Side-chain changes in a nanobody designed against Peptidase M15A

The target was Peptidase M15A, possibly a single domain of the full protein. The site of interest combined a glycine- and alanine-rich loop, strands bearing aromatic and aliphatic side chains, and scattered charged residues.

Target sequence: MTRLTDHFTLEELTQSETATRRRIDNTPSPAIVENLTRTAQTLEQVRALLCSRPVLVSSGYRSPALNTAVGGAANSAHMTGLAADFICPGFGSPLEICRKIAASNIPFDQLIQEGTWVHIGLAPGGQKARQQVLTANFGVGGTTYTNGIA

Starting nanobody sequence: EVQLVESGGGVVQPGRSLRLSCAASGFDIDEQIIHWVRQAPGKGLEWIGYIYGRFGTKYNPSLKSLVTISRDDSTNTLYLQMNSLRAEDTAIYYCAKPKPYDPDSGERNELKYWGKGTLVTVSS

Folding the sequences together gives this model.
């Protein structure tokens, strides 16, 4: 177990049932570990904002092979360790979480209310964070995104 | 190759319950969003809901009291439990999976992978 921050480990930011079942190597490079450390530091700020309730990460880093296996987009920020999908049931719904983060000073690049989870992403080093806030909408036409948290 | 196969449809009396299955292959359901959708005769598609691994389910509000989506990772299968069936629940029921999406790309994520459907007929 490698701690990236007080409450987040490398293992939990790289764990995948698909990787285990299909024997896919999801070991990040040192450069990706640096990015995951930034992501973990942002998740610490999120955790504190959410009254220090446990933040449960569903997806962090995805290697190219894992990203393909789970049907991820070809240029997913998860492939560079700059994104995390999470919930915090001890605090509230994904909607409540997103509203809290959006009103905060946490320096995210992208925040998405995904219905049953939250996606947070960071800008690559040297790039300005967009502070983009989106809501995913689900229906027969698939997923659409609208600006703002609803 | 991503494949979804629905089963469990048939003729059922009003007021009864029915459980449909969606067997997935070519991907693992525990880290994926998978939807249930239905189409009644002569009508458009109606979204029922989705399941995303251990993170939960979301339902069409008009159907929420009638349906439950669940999963079995050991058989890579998800289920649609339907209760108190009515004649208007007669439809072809599909499970569907979106294509990969990346909000940064600005693309809309369509439901790309569909099963062939299973027919449920609610009739006396």
């Amino acid at each position: 177990m490698t701690r990236l921050t007080d409450h987040f480990t490398l293992e939990e930011l790289t764990q995948s049932e698909t990787a285990t079942r299909r024997r896919i190597d999801n070991t990040p490079s040192p450069a990706i570990v640096e990015n995951l450390t930034r992501t973990a530091q942002t998740l610490e700020q999120v955790r504190a904002l959410l009254c220090s309730r446990p933040v449960l990460v569903s997806s962090g880093y995805r290697s190219p092979a894992l990203n393909t296996a789970v049907g991820g987009a070809a240029n997913s920020a998860h492939m560079t360790g700059l994104a995390a999908d999470f919930i915090c049931p001890g605090f509230g719904s994904p909607l409540e979480i997103c509203r809290k983060i959006a009103a905060s000073n946490i320096p995210f690049d992208q925040l998405i209310q995904e219905g049953t989870w939250v996606h947070i992403g960071l800008a690559p080093g040297g790039q300005k964070a967009r502070q983009q806030v989106l809501t995913a909408n689900f229906g027969v036409g698939g997923t659409t995104y609208t600006n703002g948290i609803a | 190759e991503v494949q979804l196969v629905e089963s469990g449809g048939g003729v059922v009396q009003p007021g009864r319950s029915l459980r449909l299955s969606c067997a997935a292959s070519g991907f693992d359901i525990d880290e994926q969003i998978i939807h249930w959708v239905r189409q009644a005769p002569g009508k458009g598609l109606e979204w029922i809901g989705y399941i995303y691994g251990r993170f939960g389910t979301k339902y069409n509000p008009s159907l929420k009291s009638l349906v439950t989506i669940s999963r079995d990772d050991s058989t890579n299968t998800l289920y649609l439990q339907m209760n108190s069936l009515r004649a208007e629940d007669t439809a072809i029921y599909y499970c569907a999976k979106p294509k990969p999406y990346d909000p940064d790309s600005g693309e809309r994520n369509e439901l790309k992978y569909w099963g062939k459907g299973t027919l449920v007929t609610v009739s006396s």

All structures and effects on binding described here were computed by a predictive model, and none was measured. Residues are numbered sequentially along each chain, not by an antibody scheme, and belong to the nanobody unless assigned to the target. Each trial was compared with the working design, the best found up to that point. At first this was the starting nanobody, which the model could not place reliably on the target.

1. The changes F55→W in CDR2 and P100→D in CDR3 ranked lower than the starting design. One enlarged an aromatic ring, and the other exchanged a rigid residue for an acidic one. Neither design had a dependable placement, so contacts could not explain the result, and both changes were dropped.

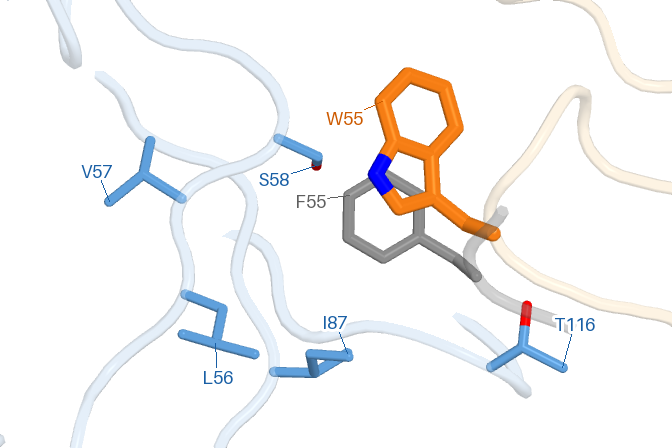
F55→W near target V57, S58 and I87, with the old side chain in gray, the new one in orange and target residues in blue. Throughout, dashed lines are the polar contacts of just the one model drawn; only those that persist from model to model count as bonds in the text.

2. With N109→E and E110→Y, the design ranked lower. The pair moved a negative charge one position along CDR3 and added an aromatic ring. The nanobody's position remained too uncertain to suggest a structural reason, and the starting sequence was kept.

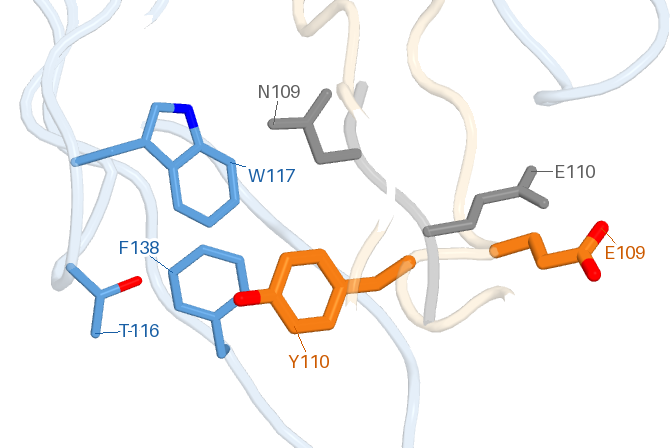
N109→E and E110→Y near target T116, W117 and F138, with the old binder laid onto the new pose.

3. Combining I33→L in CDR1 with P103→Y in CDR3 gave a variant that ranked lower. Reshaping an aliphatic side chain and replacing a proline with an aromatic residue still yielded no trustworthy interface to interpret. Neither change was retained.

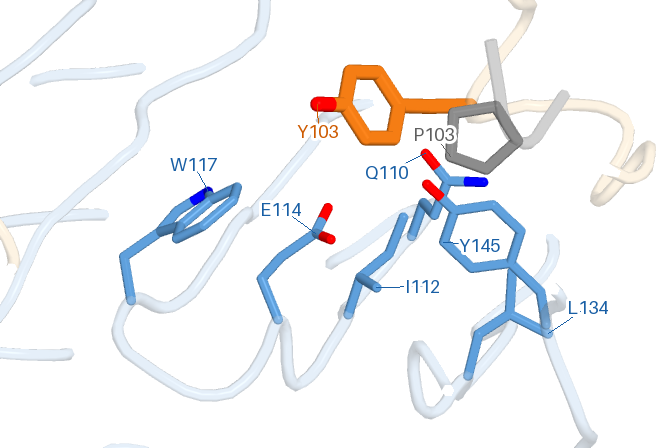
P103→Y among target I112, E114, W117 and Y145.

4. Y52→K in CDR2 and N109→S in CDR3 ranked higher and entered the working design. A credible placement now emerged: K52 lay against target W117, while S109 rested on target T143 and formed a backbone-to-backbone hydrogen bond with it. Lysine's long hydrocarbon stem suits an indole face, and a small serine may have eased the approach to the target strand, but their contributions were not separated.

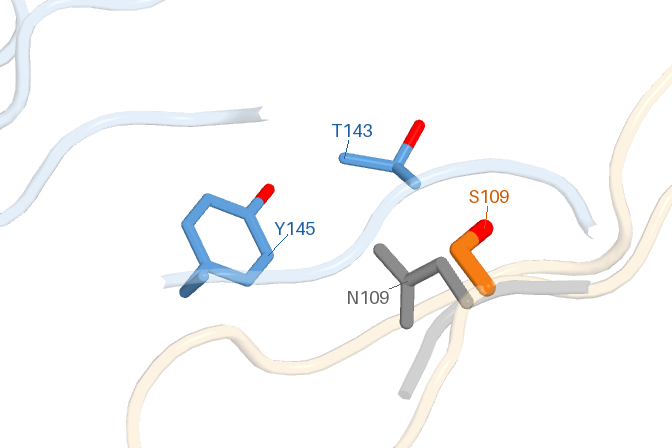
N109→S beside target T143 and Y145.

5. The CDR2 pair K52→F and F55→Y ranked far lower and was discarded. K52 had contacted target W117, and F55 target S58, but the variant could no longer be placed with confidence. Since both tyrosine and phenylalanine at 52 accompanied uncertain placement, a ring may have fitted poorly there, although the new hydroxyl at 55 could also have mattered.

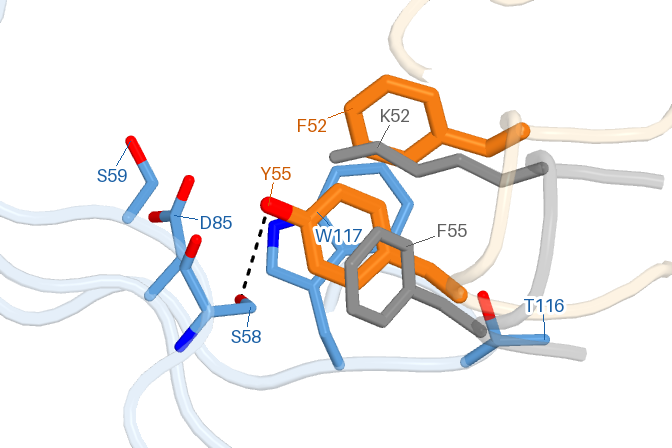
K52→F and F55→Y near target S58, D85, T116 and W117.

6. A variant carrying T57→N in CDR2 and P103→F in CDR3 ranked far lower. T57 had only grazed target T116, whereas P103 had nestled against target I112 and Y145. The variant lost its defined placement, perhaps because phenylalanine crowded that surface. The working design stood.

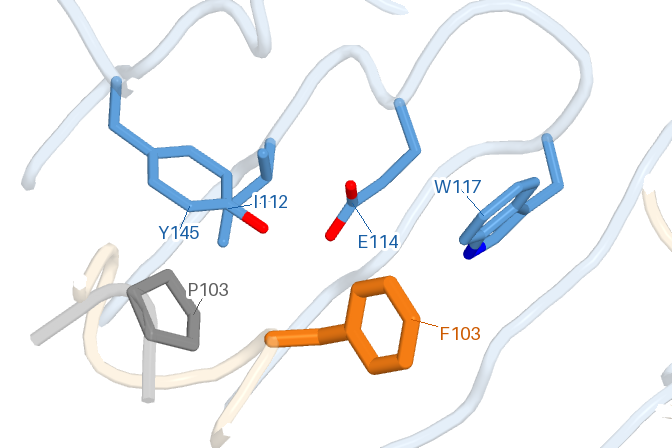
P103→F near target I112, W117 and Y145, with the variant laid onto the earlier design's pose.

7. Together, F55→W, P100→Y and R108→P ranked higher and were carried forward. The larger ring at 55 kept target S58 and reached the hydrophobic target residues V57 and I87. In CDR3, position 100 shifted from target G71 to A73, and position 108 kept target T144 but left G141. Nearby, Y101 traded target Y145 for W117, and D104 met target S76, while D28 and P103 parted from target R21 and I112, respectively. Broader packing by tryptophan was a plausible benefit, although the same change, with a different partner, had not rescued trial 1.

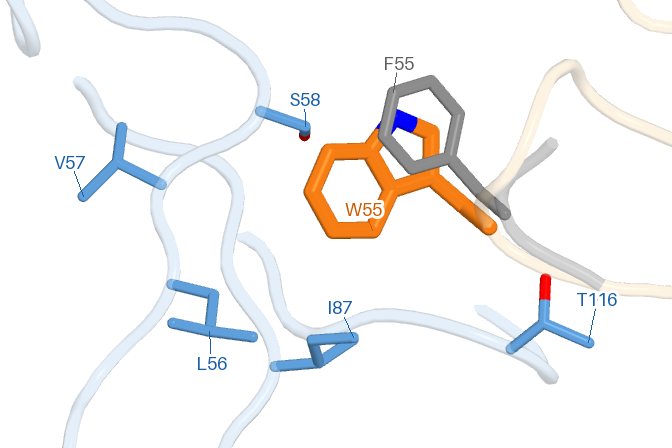
F55→W beside target V57, S58 and I87.

8. On its own, L111→F in CDR3 ranked lower, so leucine stayed. Both side chains lay against target V140 and G142, giving the ring no new partner. Elsewhere, I33 moved from target F138 to W117, and D28 regained target R21. The cost may have come from this rearrangement, since the local contacts did not explain it.

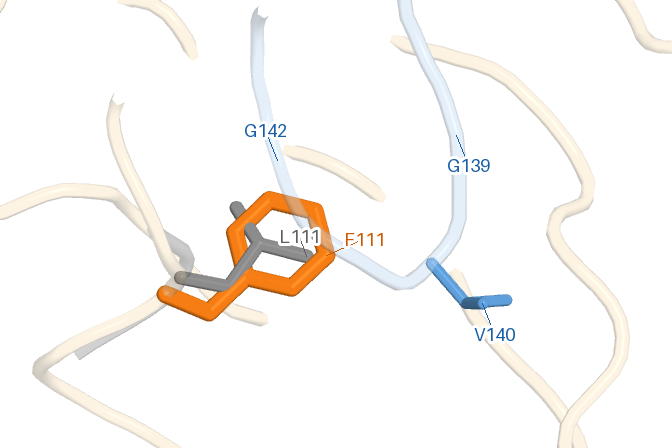
L111→F beside target G139, V140 and G142.

9. The combination of I33→L, G106→L and L111→G ranked far lower and was set aside. I33 had contacted target F138, and L111 target V140 and G142, while G106 in CDR3 had skimmed target Q110, L134 and Y145. No reliable placement survived. Lost hydrophobic packing at 111, added bulk at 106 and altered branching at 33 were all possible causes.

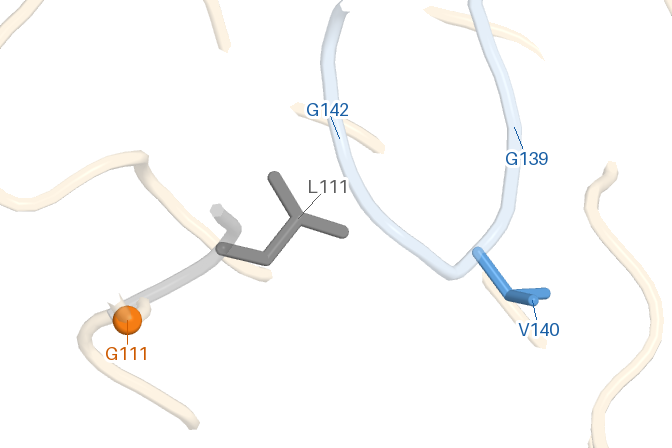
L111→G near target G139, V140 and G142, with the variant laid onto the earlier design's pose.

10. With K58→G in CDR2 and S105→D in CDR3, the variant ranked higher and became the working design. Position 58 gave up its contact with target F138. S105 had merely brushed target Q110, whereas D105 formed a salt bridge with target R130. K52 also gained a salt bridge to target E114 and a hydrogen bond to its backbone, as Y50 and Y101 lost their hydrogen bonds to that residue. The new charge pairs probably outweighed both these losses and the approach of E31 to the like-charged target E17.

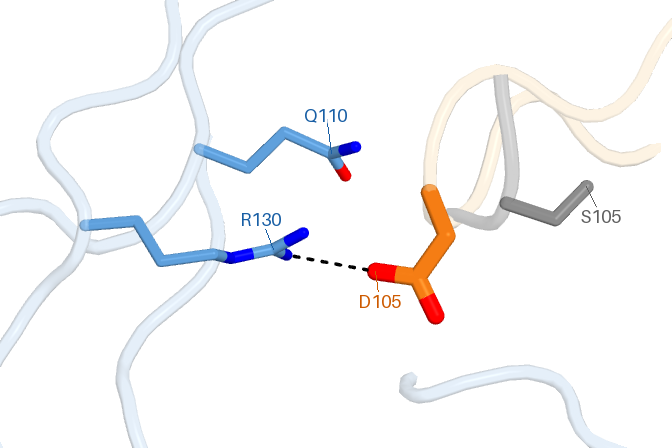
S105→D near target Q110 and R130.

11. The CDR3 changes K99→S, D102→Q and P108→N ranked about level with the working design and were not adopted. Position 99 had no steady partner before or after. Neutral Q102 lost the salt bridge to target R62 and only grazed the target's G71–A73 loop. N108 contacted target T144 and hydrogen-bonded to the backbone of target Y145, where proline had by then made only glancing contact. Gains and losses, including some CDR2 packing, may have cancelled.

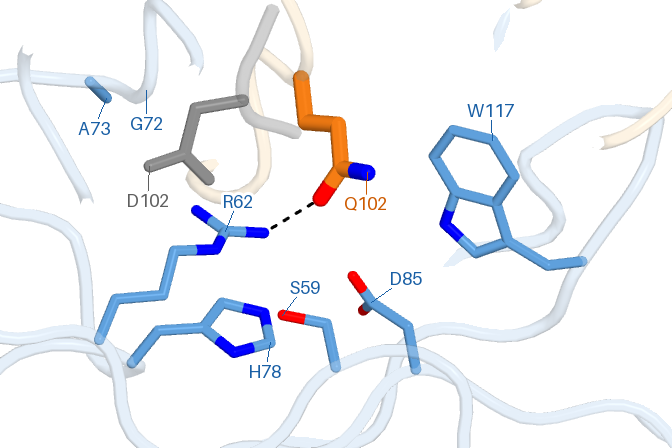
D102→Q near target R62, G72, A73 and D85.

12. Introducing D104→R and S109→K into CDR3 produced a design that ranked lower and was not kept. Aspartate had touched and hydrogen-bonded to target S76, while the longer, positive arginine made only faint contact with target I112. K109 preserved the backbone bond to target T143, which needs no particular side chain. The loss at 104 seemed the likelier cause, although K52 also slipped away from target T116.

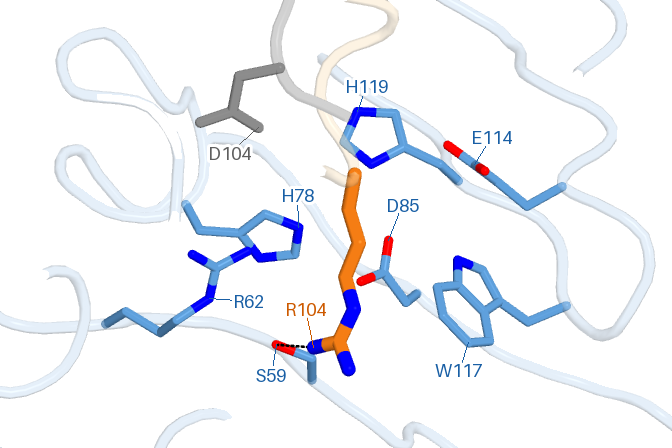
D104→R near target H78, D85, E114 and H119, with the old binder laid onto the new pose.

13. The single change D104→N ranked higher and was retained. Asparagine stayed against target S76 without the former hydrogen bond, but it now touched and hydrogen-bonded to target H119, and its backbone bonded to target Q110. An amide is close to a carboxylate in size, yet is uncharged and can donate as well as accept hydrogen bonds. This spot appeared to suit a compact, neutral polar group better than either charged residue tried.

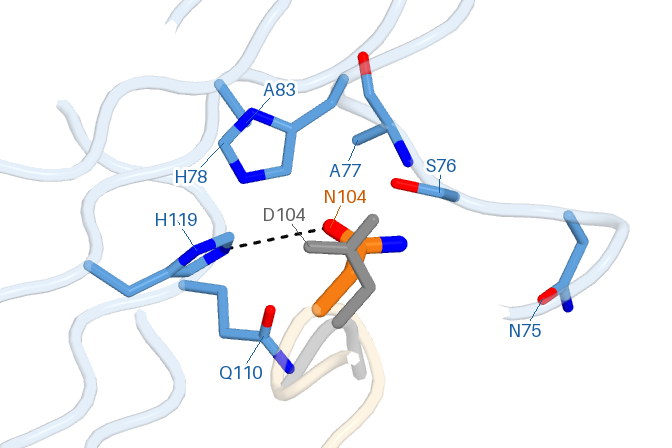
N104, from the change D104→N, among target S76, Q110 and H119.

14. Y101→T in CDR3 left the ranking essentially unchanged, and tyrosine remained. Threonine kept the backbone-to-backbone bond with target G71 but lost the ring's contact with target W117. CDR1 may have compensated: E31 and Q32 gained hydrogen bonds to the backbones of target T18 and A69, respectively, and Q32 settled against target V70.

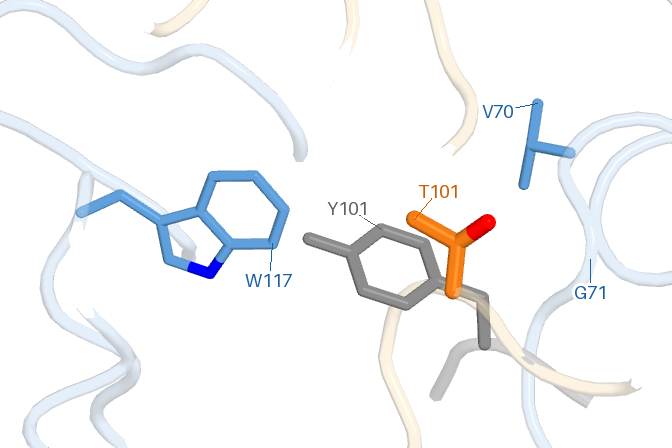
Y101→T beside target V70, G71 and W117.

15. Made together, Y101→T, P103→A and L111→F ranked higher, and all were kept. T101 held both target G71 and W117 this time. A103 left target E114 but stayed against target Y145 and added a hydrogen bond to it through its own backbone, possibly using the amide hydrogen that proline lacks. F111 retained target V140 and G142. Q32 engaged target A69 and V70, and the salt bridge from D105 to target R130, which had lapsed, returned. Alone in earlier designs, Y101→T had been neutral and L111→F unfavorable, which pointed to P103→A or to the combination without distinguishing them.

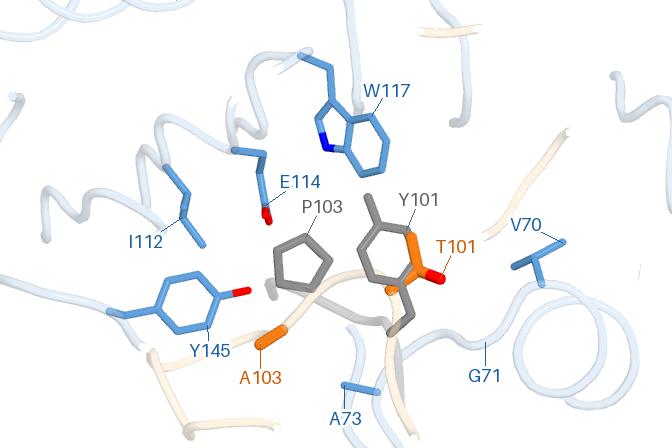
P103→A and Y101→T near target G71, E114, W117 and Y145.

16. After I33→V, Y100→R and G106→I, the design ranked far lower, and the changes were dropped. I33 had rested on target F138, and Y100 on target G72 and A73, with G106 lightly touching target Q110, L134 and Y145. The variant's placement was unreliable. As in trial 9, altering I33 and enlarging G106 coincided with a steep fall, but neither was tested alone, and the charge at 100 may have contributed.

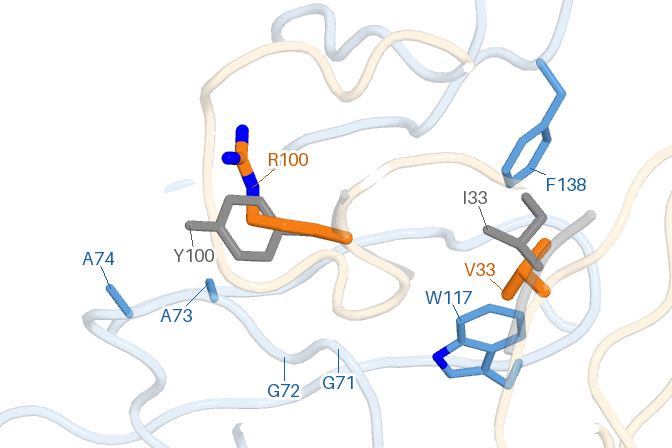
Y100→R and I33→V near target G72, A73, W117 and F138.

17. The set R54→S, W55→L and S109→T ranked lower and was not adopted. In CDR2, S54 lost arginine's faint contacts with target E17 and S58, while L55 kept target S58 and W117 and added I87. T109 preserved the backbone bond to target T143. The likelier cost was indirect: K52 lost its salt bridge and hydrogen bond to target E114 and its contact with target F138. New hydrogen bonds from E31 and T101 apparently did not make up for this.

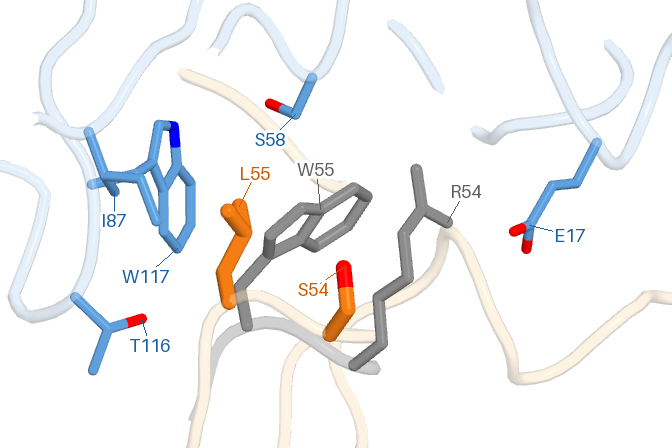
W55→L and R54→S near target E17, S58, I87 and W117.

The best design was that of trial 15, carrying Y52→K, F55→W, K58→G, P100→Y, Y101→T, P103→A, D104→N, S105→D, R108→P, N109→S and L111→F. It ranked far higher than the start, with moderate confidence in its predicted interface.

Final nanobody sequence: EVQLVESGGGVVQPGRSLRLSCAASGFDIDEQIIHWVRQAPGKGLEWIGYIKGRWGTGYNPSLKSLVTISRDDSTNTLYLQMNSLRAEDTAIYYCAKPKYTDANDGEPSEFKYWGKGTLVTVSS

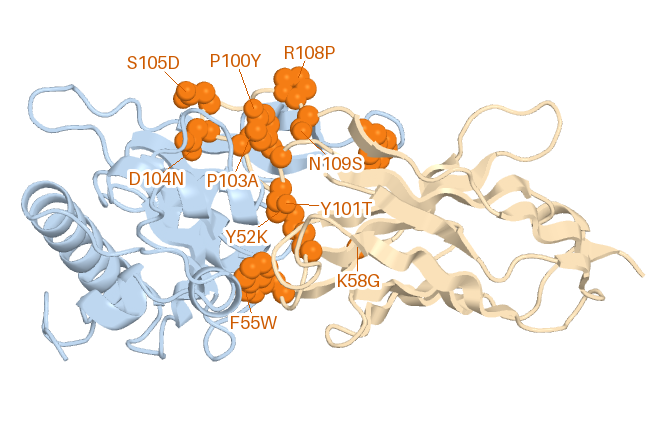
The whole final complex, with the target in pale blue, the binder in pale orange and side chains that differ from the start as orange spheres.

Overall, the predictions favored hydrophobic cover for the target's F138–G142 stretch, supplied by I33, H35, Y50, F111 and framework L45 and W47. They also favored a lysine at 52, able to lie on target W117 while pairing with target E114, and a large nonpolar side chain at 55 beside target S58. Acidic residues met the target's arginines: D28 paired with target R21 and R22, D30 with target R21, D102 with target R62 and D105 with target R130, although D30 and D102 also sat near target acids.

In CDR3, the favored design laid tyrosine at 100 on the target's glycine-rich loop and used backbone hydrogen bonds from compact residues at 101, 103 and 109 to target G71, Y145 and T143, respectively. A neutral amide at 104 was the one gain isolated by a single change. The predictions disfavored variants with aromatic rings at 52 or 103, arginine at 100 or 104, bulk at 106 together with replacement of I33, or glycine at 111. Because those changes came in combinations, each is a caution and not an established rule.